# Binder design against a GFA family protein

The target was a GFA family protein from Robiginitomaculaceae.

Target sequence: MTENETPKVHGHCLCKGIRFTMDAPAYLNACHCDDCRRFGGGPFIGPDFADLSFDADPTLQWYRSSDWAERGFCSRCGSSMFYRIIKNPSKIGVTIGALQDLPNGLSIKTEFFIDRKPDCYVFEGERERLTAEQVFALYPEDEA

Starting minibinder sequence: QDLSDEEFVEELLKIFRQARREMRANPNAYDDPNVRSAMAAAPFHHGTYEDVQARKTGTKSPRARARQ

Computed backbone of the complex, before any changes:
């Protein structure tokens, strides 16, 4: 038992057919890409990927949204909840909308793909807002 | 079966290189499968890239600092 265990938070879909536990996040990111907005009806806001412990998942379905990614939803109630990268399927992105309790003081660290955000809304506050070109530039071209 | 963080970053860099090539050829190639894949990975796996880079330099990543 470590002295500095991260607290746990719980999440579920609307009908509670999917229920899970994860470590409480320290910060969030927002993705404005077209896939995220079409999947959930708005930006996908959540922490970096997590190791989820599922307490129940009989209605969980995965839709292969691209060659790299799957999106997780509840087949009974339709809640759009998760994404994962096929190469790391146990590392799951979770929308904050699925979390039952959020720690106070969470903030969005970075807005990804701001060039894809509709202009009808704005998230207040100071943070990085990166276009697709800027995001891709974060990664070196020649590193293996 | 999951890759190690280092292996995952190698795969991540491959998809970003391909997506960058597609966008250079067509700046509006947002529907390209490789571009869509890179866009799915970046927002929620960039922390893994930062962790790997920090280990290479003996420093703490943003996620490691946030847990102090």
């Amino acid at each position: 038992m470590t002295e500095n265990e991260t607290p746990k938070v719980h999440g579920h879909c609307l009908c509670k057919g999917i229920r899970f536990t994860m470590d409480a996040p320290a910060y969030l990111n927002a993705c404005h890409c077209d896939d995220c907005r079409r999947f959930g009806g708005g930006p996908f806001i959540g922490p970096d990927f997590a190791d989820l412990s599922f307490d129940a998942d009989p209605t969980l379905q995965w839709y292969r949204s691209s060659d790299w990614a799957e999106r997780g939803f509840c087949s009974r109630c339709g809640s759009s909840m998760f994404y994962r990268i096929i190469k790391n399927p146990s590392k799951i992105g979770v929308t904050i909308g699925a979390l039952q309790d959020l720690p106070n003081g969470l903030s969005i660290k970075t807005e990804f793909f701001i060039d894809r955000k509709p202009d009808c809304y704005v998230f207040e506050g100071e943070r990085e807002r990166l276009t697709a070109e800027q995001v891709f530039a974060l990664y070196p071209e020649d590193e293996a | 079966q999951d890759l190690s963080d280092e292996e995952f970053v190698e795969e991540l860099l491959k998809i970003f290189r391909q997506a960058r090539r597609e966008m250079r050829a067509n700046p509006n190639a947002y529907d390209d499968p490789n571009v869509r894949s890179a866009m799915a990975a970046a927002p929620f796996h960039h922390g893994t890239y930062e962790d790997v880079q920090a280990r290479k330099t003996g420093t703490k990543s943003p996620r490691a600092r946030a847990r102090q």

All structures and binding outcomes here were computed, and none was measured in an experiment.

## 1. Alanine 19 to methionine

The first substitution changed alanine 19, in the binder's first helix, to methionine. The alanine had rested against the target's Phe136. The variant was predicted to bind worse, so the starting sequence remained the working design. Met19 still touched Phe136 but found no new partner, which suggests that a longer side chain was awkward to accommodate here.

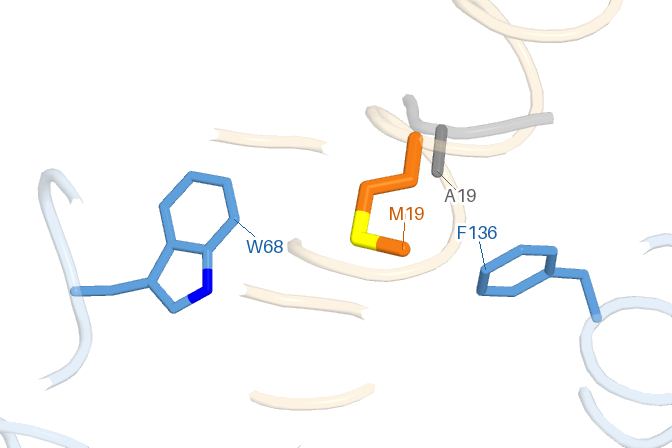
Alanine 19 to methionine near the target's Trp68 and Phe136, with the old side chain gray, the new one orange and target residues blue. Only one of the repeated predictions is pictured each time, with dashes for its possible hydrogen bonds; some don't hold up in repeat predictions, and the text doesn't count them.

## 2. Leucine 3 to glycine

Leucine 3, in the binder's N-terminal loop, became glycine. It had lain against the target's Lys87 and made a backbone hydrogen bond to Asn88. Predicted binding was about the same, and leucine was retained. Gly3 had no lasting contact with the target. Either the leucine contributed little, or new hydrogen bonds from the binder's Asn34 to the target's Asp67 offset its loss.

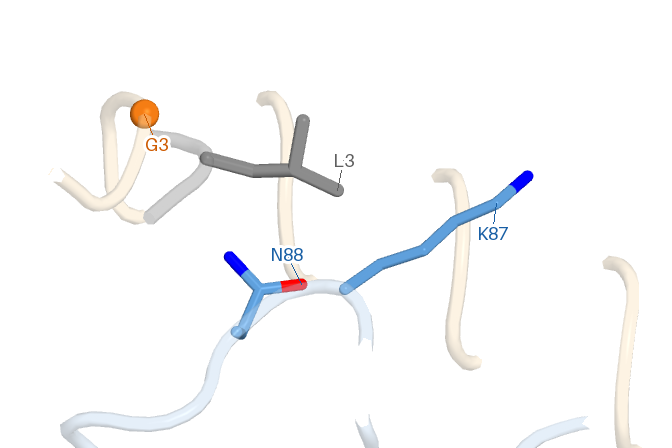
Leucine 3 to glycine, with the target's Lys87 and Asn88.

## 3. Phenylalanine 8 to tryptophan

In the binder's first helix, phenylalanine 8 was replaced by tryptophan. Its ring had touched the target's Trp68, Ile85 and Asn88. The modelled interaction was essentially unchanged, and the substitution was set aside. Trp8 kept Ile85 and Asn88 and exchanged Trp68 for Phe49, so the larger ring seemed to trade one aromatic neighbor for another.

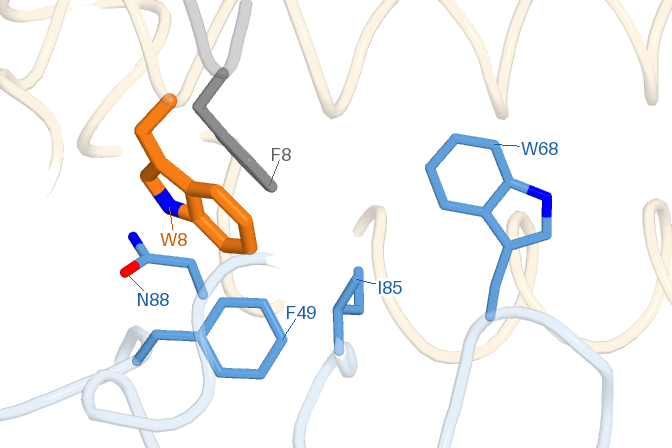
Phenylalanine 8 to tryptophan, with the target's Phe49, Trp68, Ile85 and Asn88.

## 4. Lysine 56 to serine

Lysine 56, in the binder's third helix, was changed to serine. It had formed a salt bridge with Glu143 in the target's C-terminal tail. The variant was predicted to bind about as well and was not adopted. Ser56 made no persistent contact. The bridge was probably worth little, as is common for charge pairs on flexible, water-exposed ends.

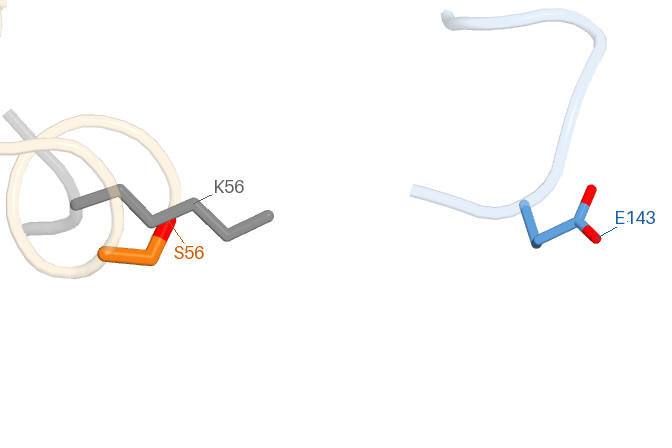
Lysine 56 to serine, with the target's Glu143.

## 5. Phenylalanine 44 to valine

This trial changed phenylalanine 44, in the loop between the binder's second and third helices, to valine. The ring had sat among the target's Asn29, Cys31, Phe44, Gly46 and Tyr83, while its backbone hydrogen-bonded to that of Phe49. The modelled interaction got weaker, and phenylalanine stayed. Val44 preserved the backbone bond and touched Phe49 and Tyr83, but lost the other partners. Valine was likely too small to fill the space the ring had occupied.

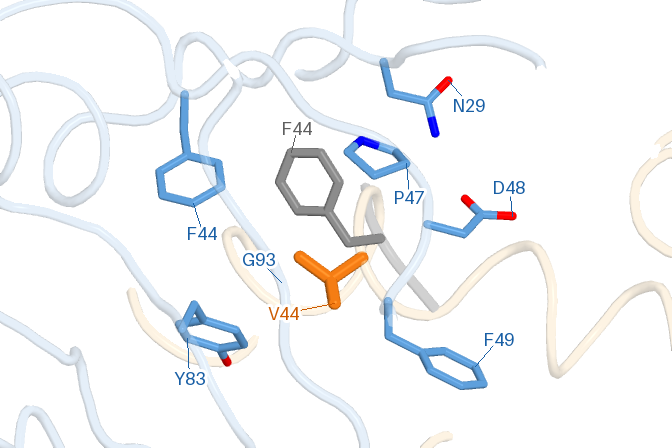
Phenylalanine 44 to valine, with target residues including Asn29, Phe44, Phe49 and Tyr83.

## 6. Glutamate 10 to isoleucine

Glutamate 10, a residue of the binder's first helix with no regular target contact, became isoleucine. This variant was predicted to bind more weakly and was dropped. Ile10 did not engage the target either, so the contacts offered no explanation. A hydrophobic, beta-branched residue may have suited this part of the helix less well than glutamate.

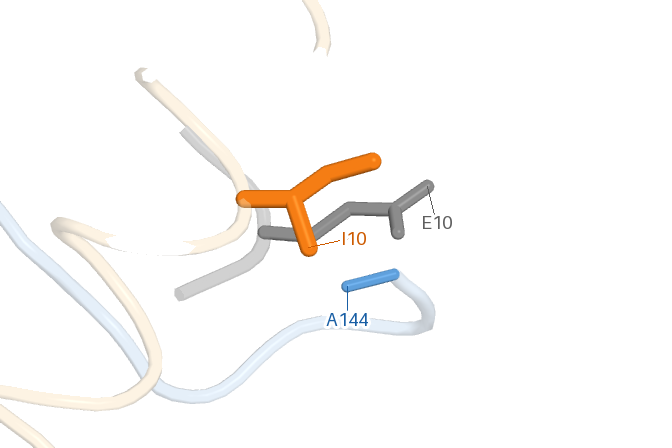
Glutamate 10 to isoleucine, with the target's Ala144.

## 7. Valine 35 to alanine

Valine 35, in the binder's second helix, was shortened to alanine. It had only grazed the target's Phe136. The variant was predicted to bind far worse, and the working design kept valine. Ala35 no longer reached the target, but so faint a contact hardly accounted for so large a loss. Valine may have supported the binder's own fold, holding the helix in position.

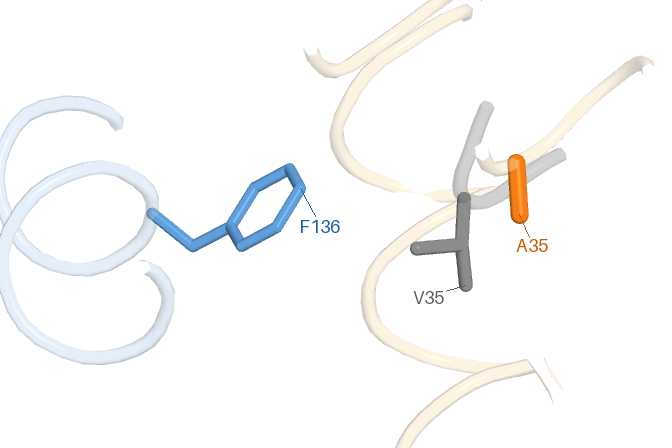
Valine 35 to alanine, with the target's Phe136.

## 8. Alanine 19 to glutamine

The binder's alanine 19, which touched the target's Phe136, was next changed to glutamine. Predicted binding was worse, and alanine remained. Gln19 made no consistent contact with the target. Since both hydrophobic methionine and polar glutamine had fared worse, size was a likelier cause than polarity.

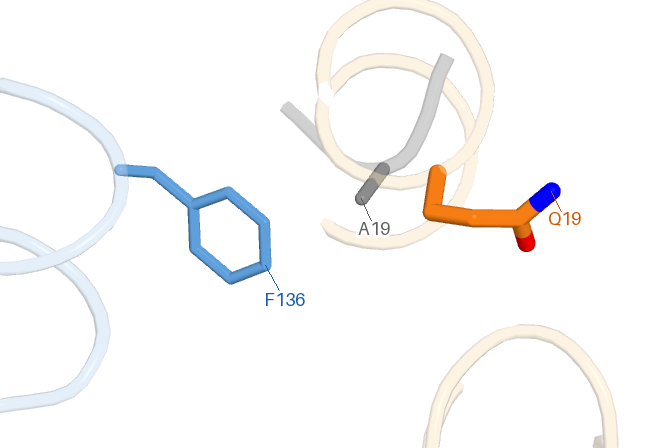
Alanine 19 to glutamine, with the target's Phe136.

## 9. Aspartate 2 to asparagine

Aspartate 2, in the binder's N-terminal loop, became asparagine. It had touched the target's Asn88 and Ser90, hydrogen-bonding to both the side chain and backbone of Ser90. The variant was predicted to bind better and became the working design.

Asn2 kept only the bond to the Ser90 side chain, so its own contacts did not explain the gain. Elsewhere, the binder's Leu3, Phe8 and Leu12 gained contacts with the target's Asn88, Phe49 and Ile85, respectively, while some other contacts lapsed. Removing the charge may have let this end of the binder settle more favorably.

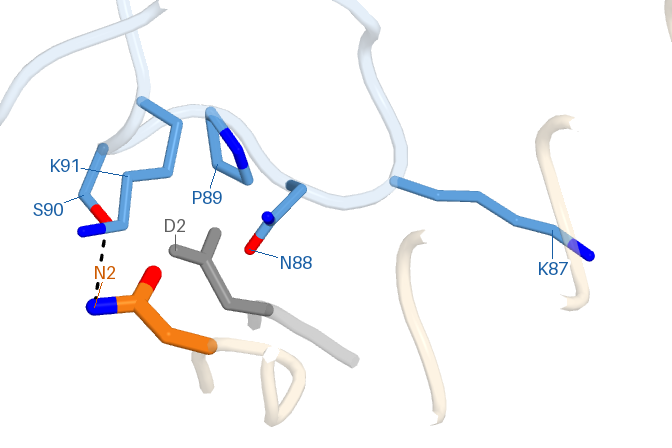
Aspartate 2 to asparagine, with the target's loop from Lys87 to Lys91.

## 10. Serine 37 to valine

In the binder's second helix, serine 37 was replaced by valine. It had hydrogen-bonded to the target's Ser66, touched Trp68 and made a backbone hydrogen bond to Tyr83. The modelled interaction got weaker, so serine was kept. Val37 retained only the Trp68 contact. Valine has no hydroxyl to offer Ser66, and its branching may also have displaced the backbone from Tyr83.

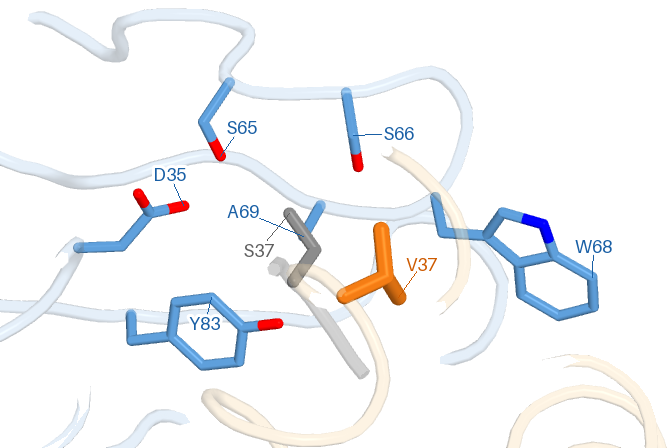
Serine 37 to valine, with target residues including Ser66, Trp68 and Tyr83.

## 11. Threonine 48 to valine

Threonine 48, in the binder's third helix, was changed to valine. In the working design it had only brushed the target's Asp48. The variant was predicted to bind more tightly, and Val48 was carried forward alongside Asn2. The valine lay against the target's Phe49. Swapping a hydroxyl for a methyl group preserved the shape and probably offered that aromatic ring a better nonpolar surface.

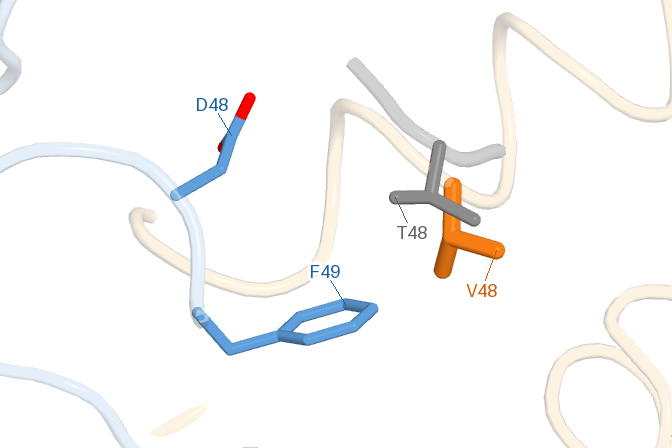
Threonine 48 to valine, with the target's Asp48 and Phe49.

## 12. Arginine 24 to lysine

Arginine 24, in the binder's first helix, became lysine. It had made a salt bridge with the target's Glu141. Predicted binding held about level, and the working design kept arginine. Lys24 formed the same bridge, suggesting that either positively charged group could serve.

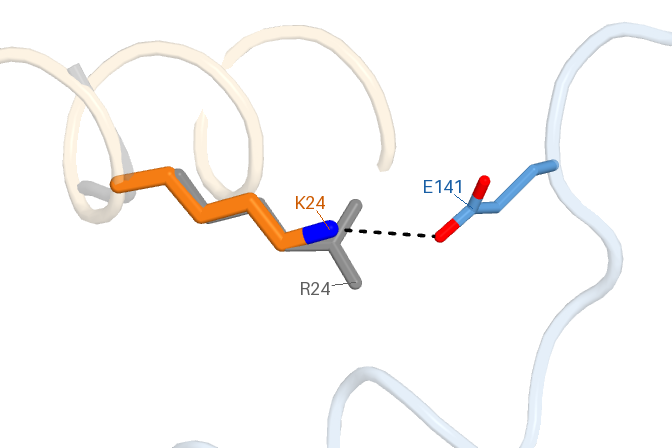
Arginine 24 to lysine, with the target's Glu141.

## 13. Histidine 46 to arginine

Histidine 46, near the start of the binder's third helix, was replaced by arginine. It had touched the target's Leu138 and Tyr139 and hydrogen-bonded to Tyr139. The modelled interaction got stronger, and Arg46 joined Asn2 and Val48 in the working design.

The arginine stayed against Leu138, bonded to Tyr139 through its backbone and added a salt bridge with the target's Glu128. The binder's Ala42 also gained a backbone hydrogen bond to Tyr139. Arginine's length and charge likely let it reach an acidic partner that histidine had left unused.

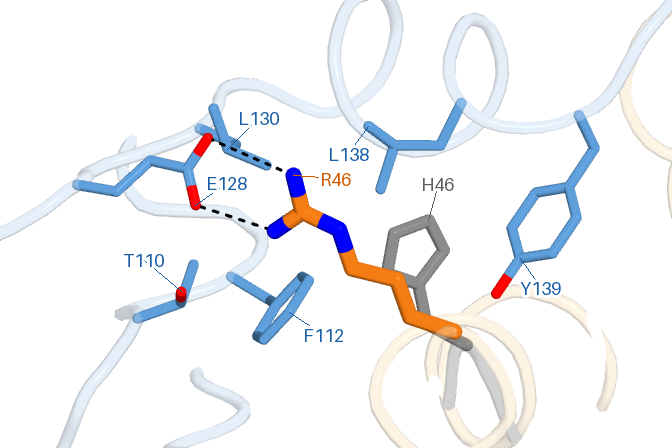
Histidine 46 to arginine, with target residues including Glu128, Leu138 and Tyr139.

## 14. Alanine 38 to phenylalanine

Alanine 38, in the binder's second helix, was enlarged to phenylalanine. It had touched the target's Trp68 and Phe136. The variant was predicted to bind worse and was discarded. Phe38 met the same residues, but the binder's Phe16 and Met39 lost their contacts with Phe136. The added ring apparently crowded out existing packing.

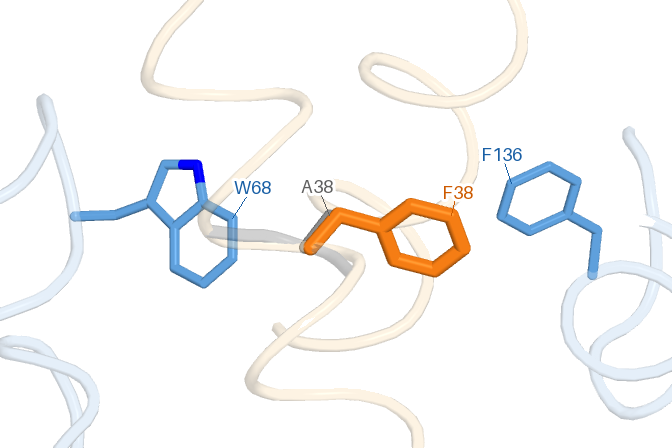
Alanine 38 to phenylalanine, with the target's Trp68 and Phe136.

## 15. Phenylalanine 8 to tyrosine

The binder's phenylalanine 8, by then touching the target's Ile85 and Asn88, was changed to tyrosine. The modelled interaction showed no clear change, and phenylalanine stayed. Tyr8 kept those partners and also reached Lys91. Together with the tryptophan result, this suggested a position with room for different aromatic rings and little preference among them.

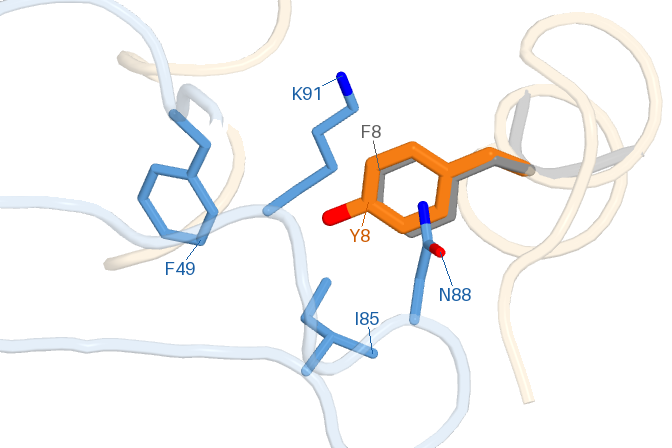
Phenylalanine 8 to tyrosine, with the target's Phe49, Ile85, Asn88 and Lys91.

## 16. Asparagine 2 to histidine

The binder's asparagine 2, hydrogen-bonded to the target's Ser90, became histidine. The variant was predicted to bind about equally well, and asparagine was retained. His2 made the same hydrogen bond. Both residues are polar and lack aspartate's negative charge, which may be what mattered here.

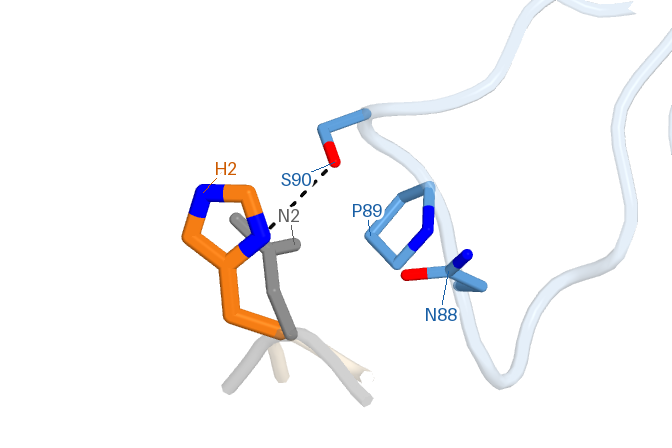
Asparagine 2 to histidine, with the target's Asn88, Pro89 and Ser90.

## The best design

The best design combined aspartate 2 to asparagine, threonine 48 to valine and histidine 46 to arginine. It was predicted to bind far better than the starting design, and its interface was modelled with confidence.

Final sequence: QNLSDEEFVEELLKIFRQARREMRANPNAYDDPNVRSAMAAAPFHRGVYEDVQARKTGTKSPRARARQ

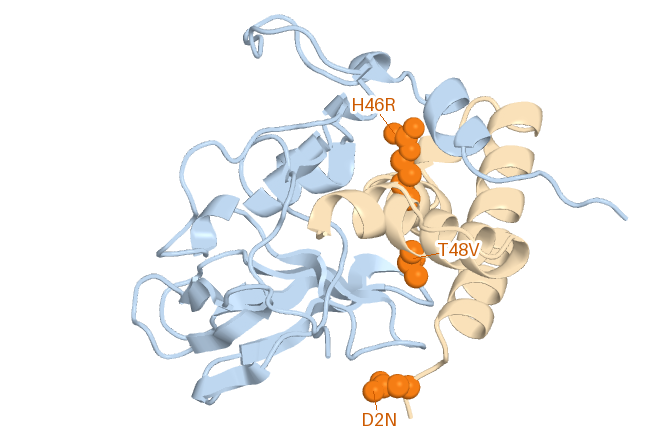
The final complex, with the target pale blue, the binder pale orange and the side chains that differ from the start as orange spheres.

## What the target wants from a binder

The predictions favored a large aromatic side chain at binder position 44, nestled among the target's Asn29, Cys31, Phe44 and Gly46, with a backbone bond to Phe49. The binder's Phe16, Met23 and Met39 covered the target's Phe136, although those positions were never varied. Around that ring, the models preferred alanine at binder positions 19 and 38 and valine over alanine at 35. Valine was also favored at 48, though its contact with the target's Phe49 did not persist in the final model.

Among polar residues, the predictions favored binder Ser37 facing the target's Ser66, binder Arg46 reaching the target's Glu128, and asparagine or histidine at binder position 2 beside the target's Ser90. Arginine or lysine at binder position 24 paired with the target's Glu141. Binder position 8 accepted each aromatic residue tried, and positions 3 and 56 tolerated smaller side chains.

The predictions argued against adding bulk at binder positions 19 and 38, shrinking 35 or 44, and replacing Ser37 or Glu10 with a branched hydrophobic residue. They also advised against treating a residue as expendable merely because it had little contact with the target.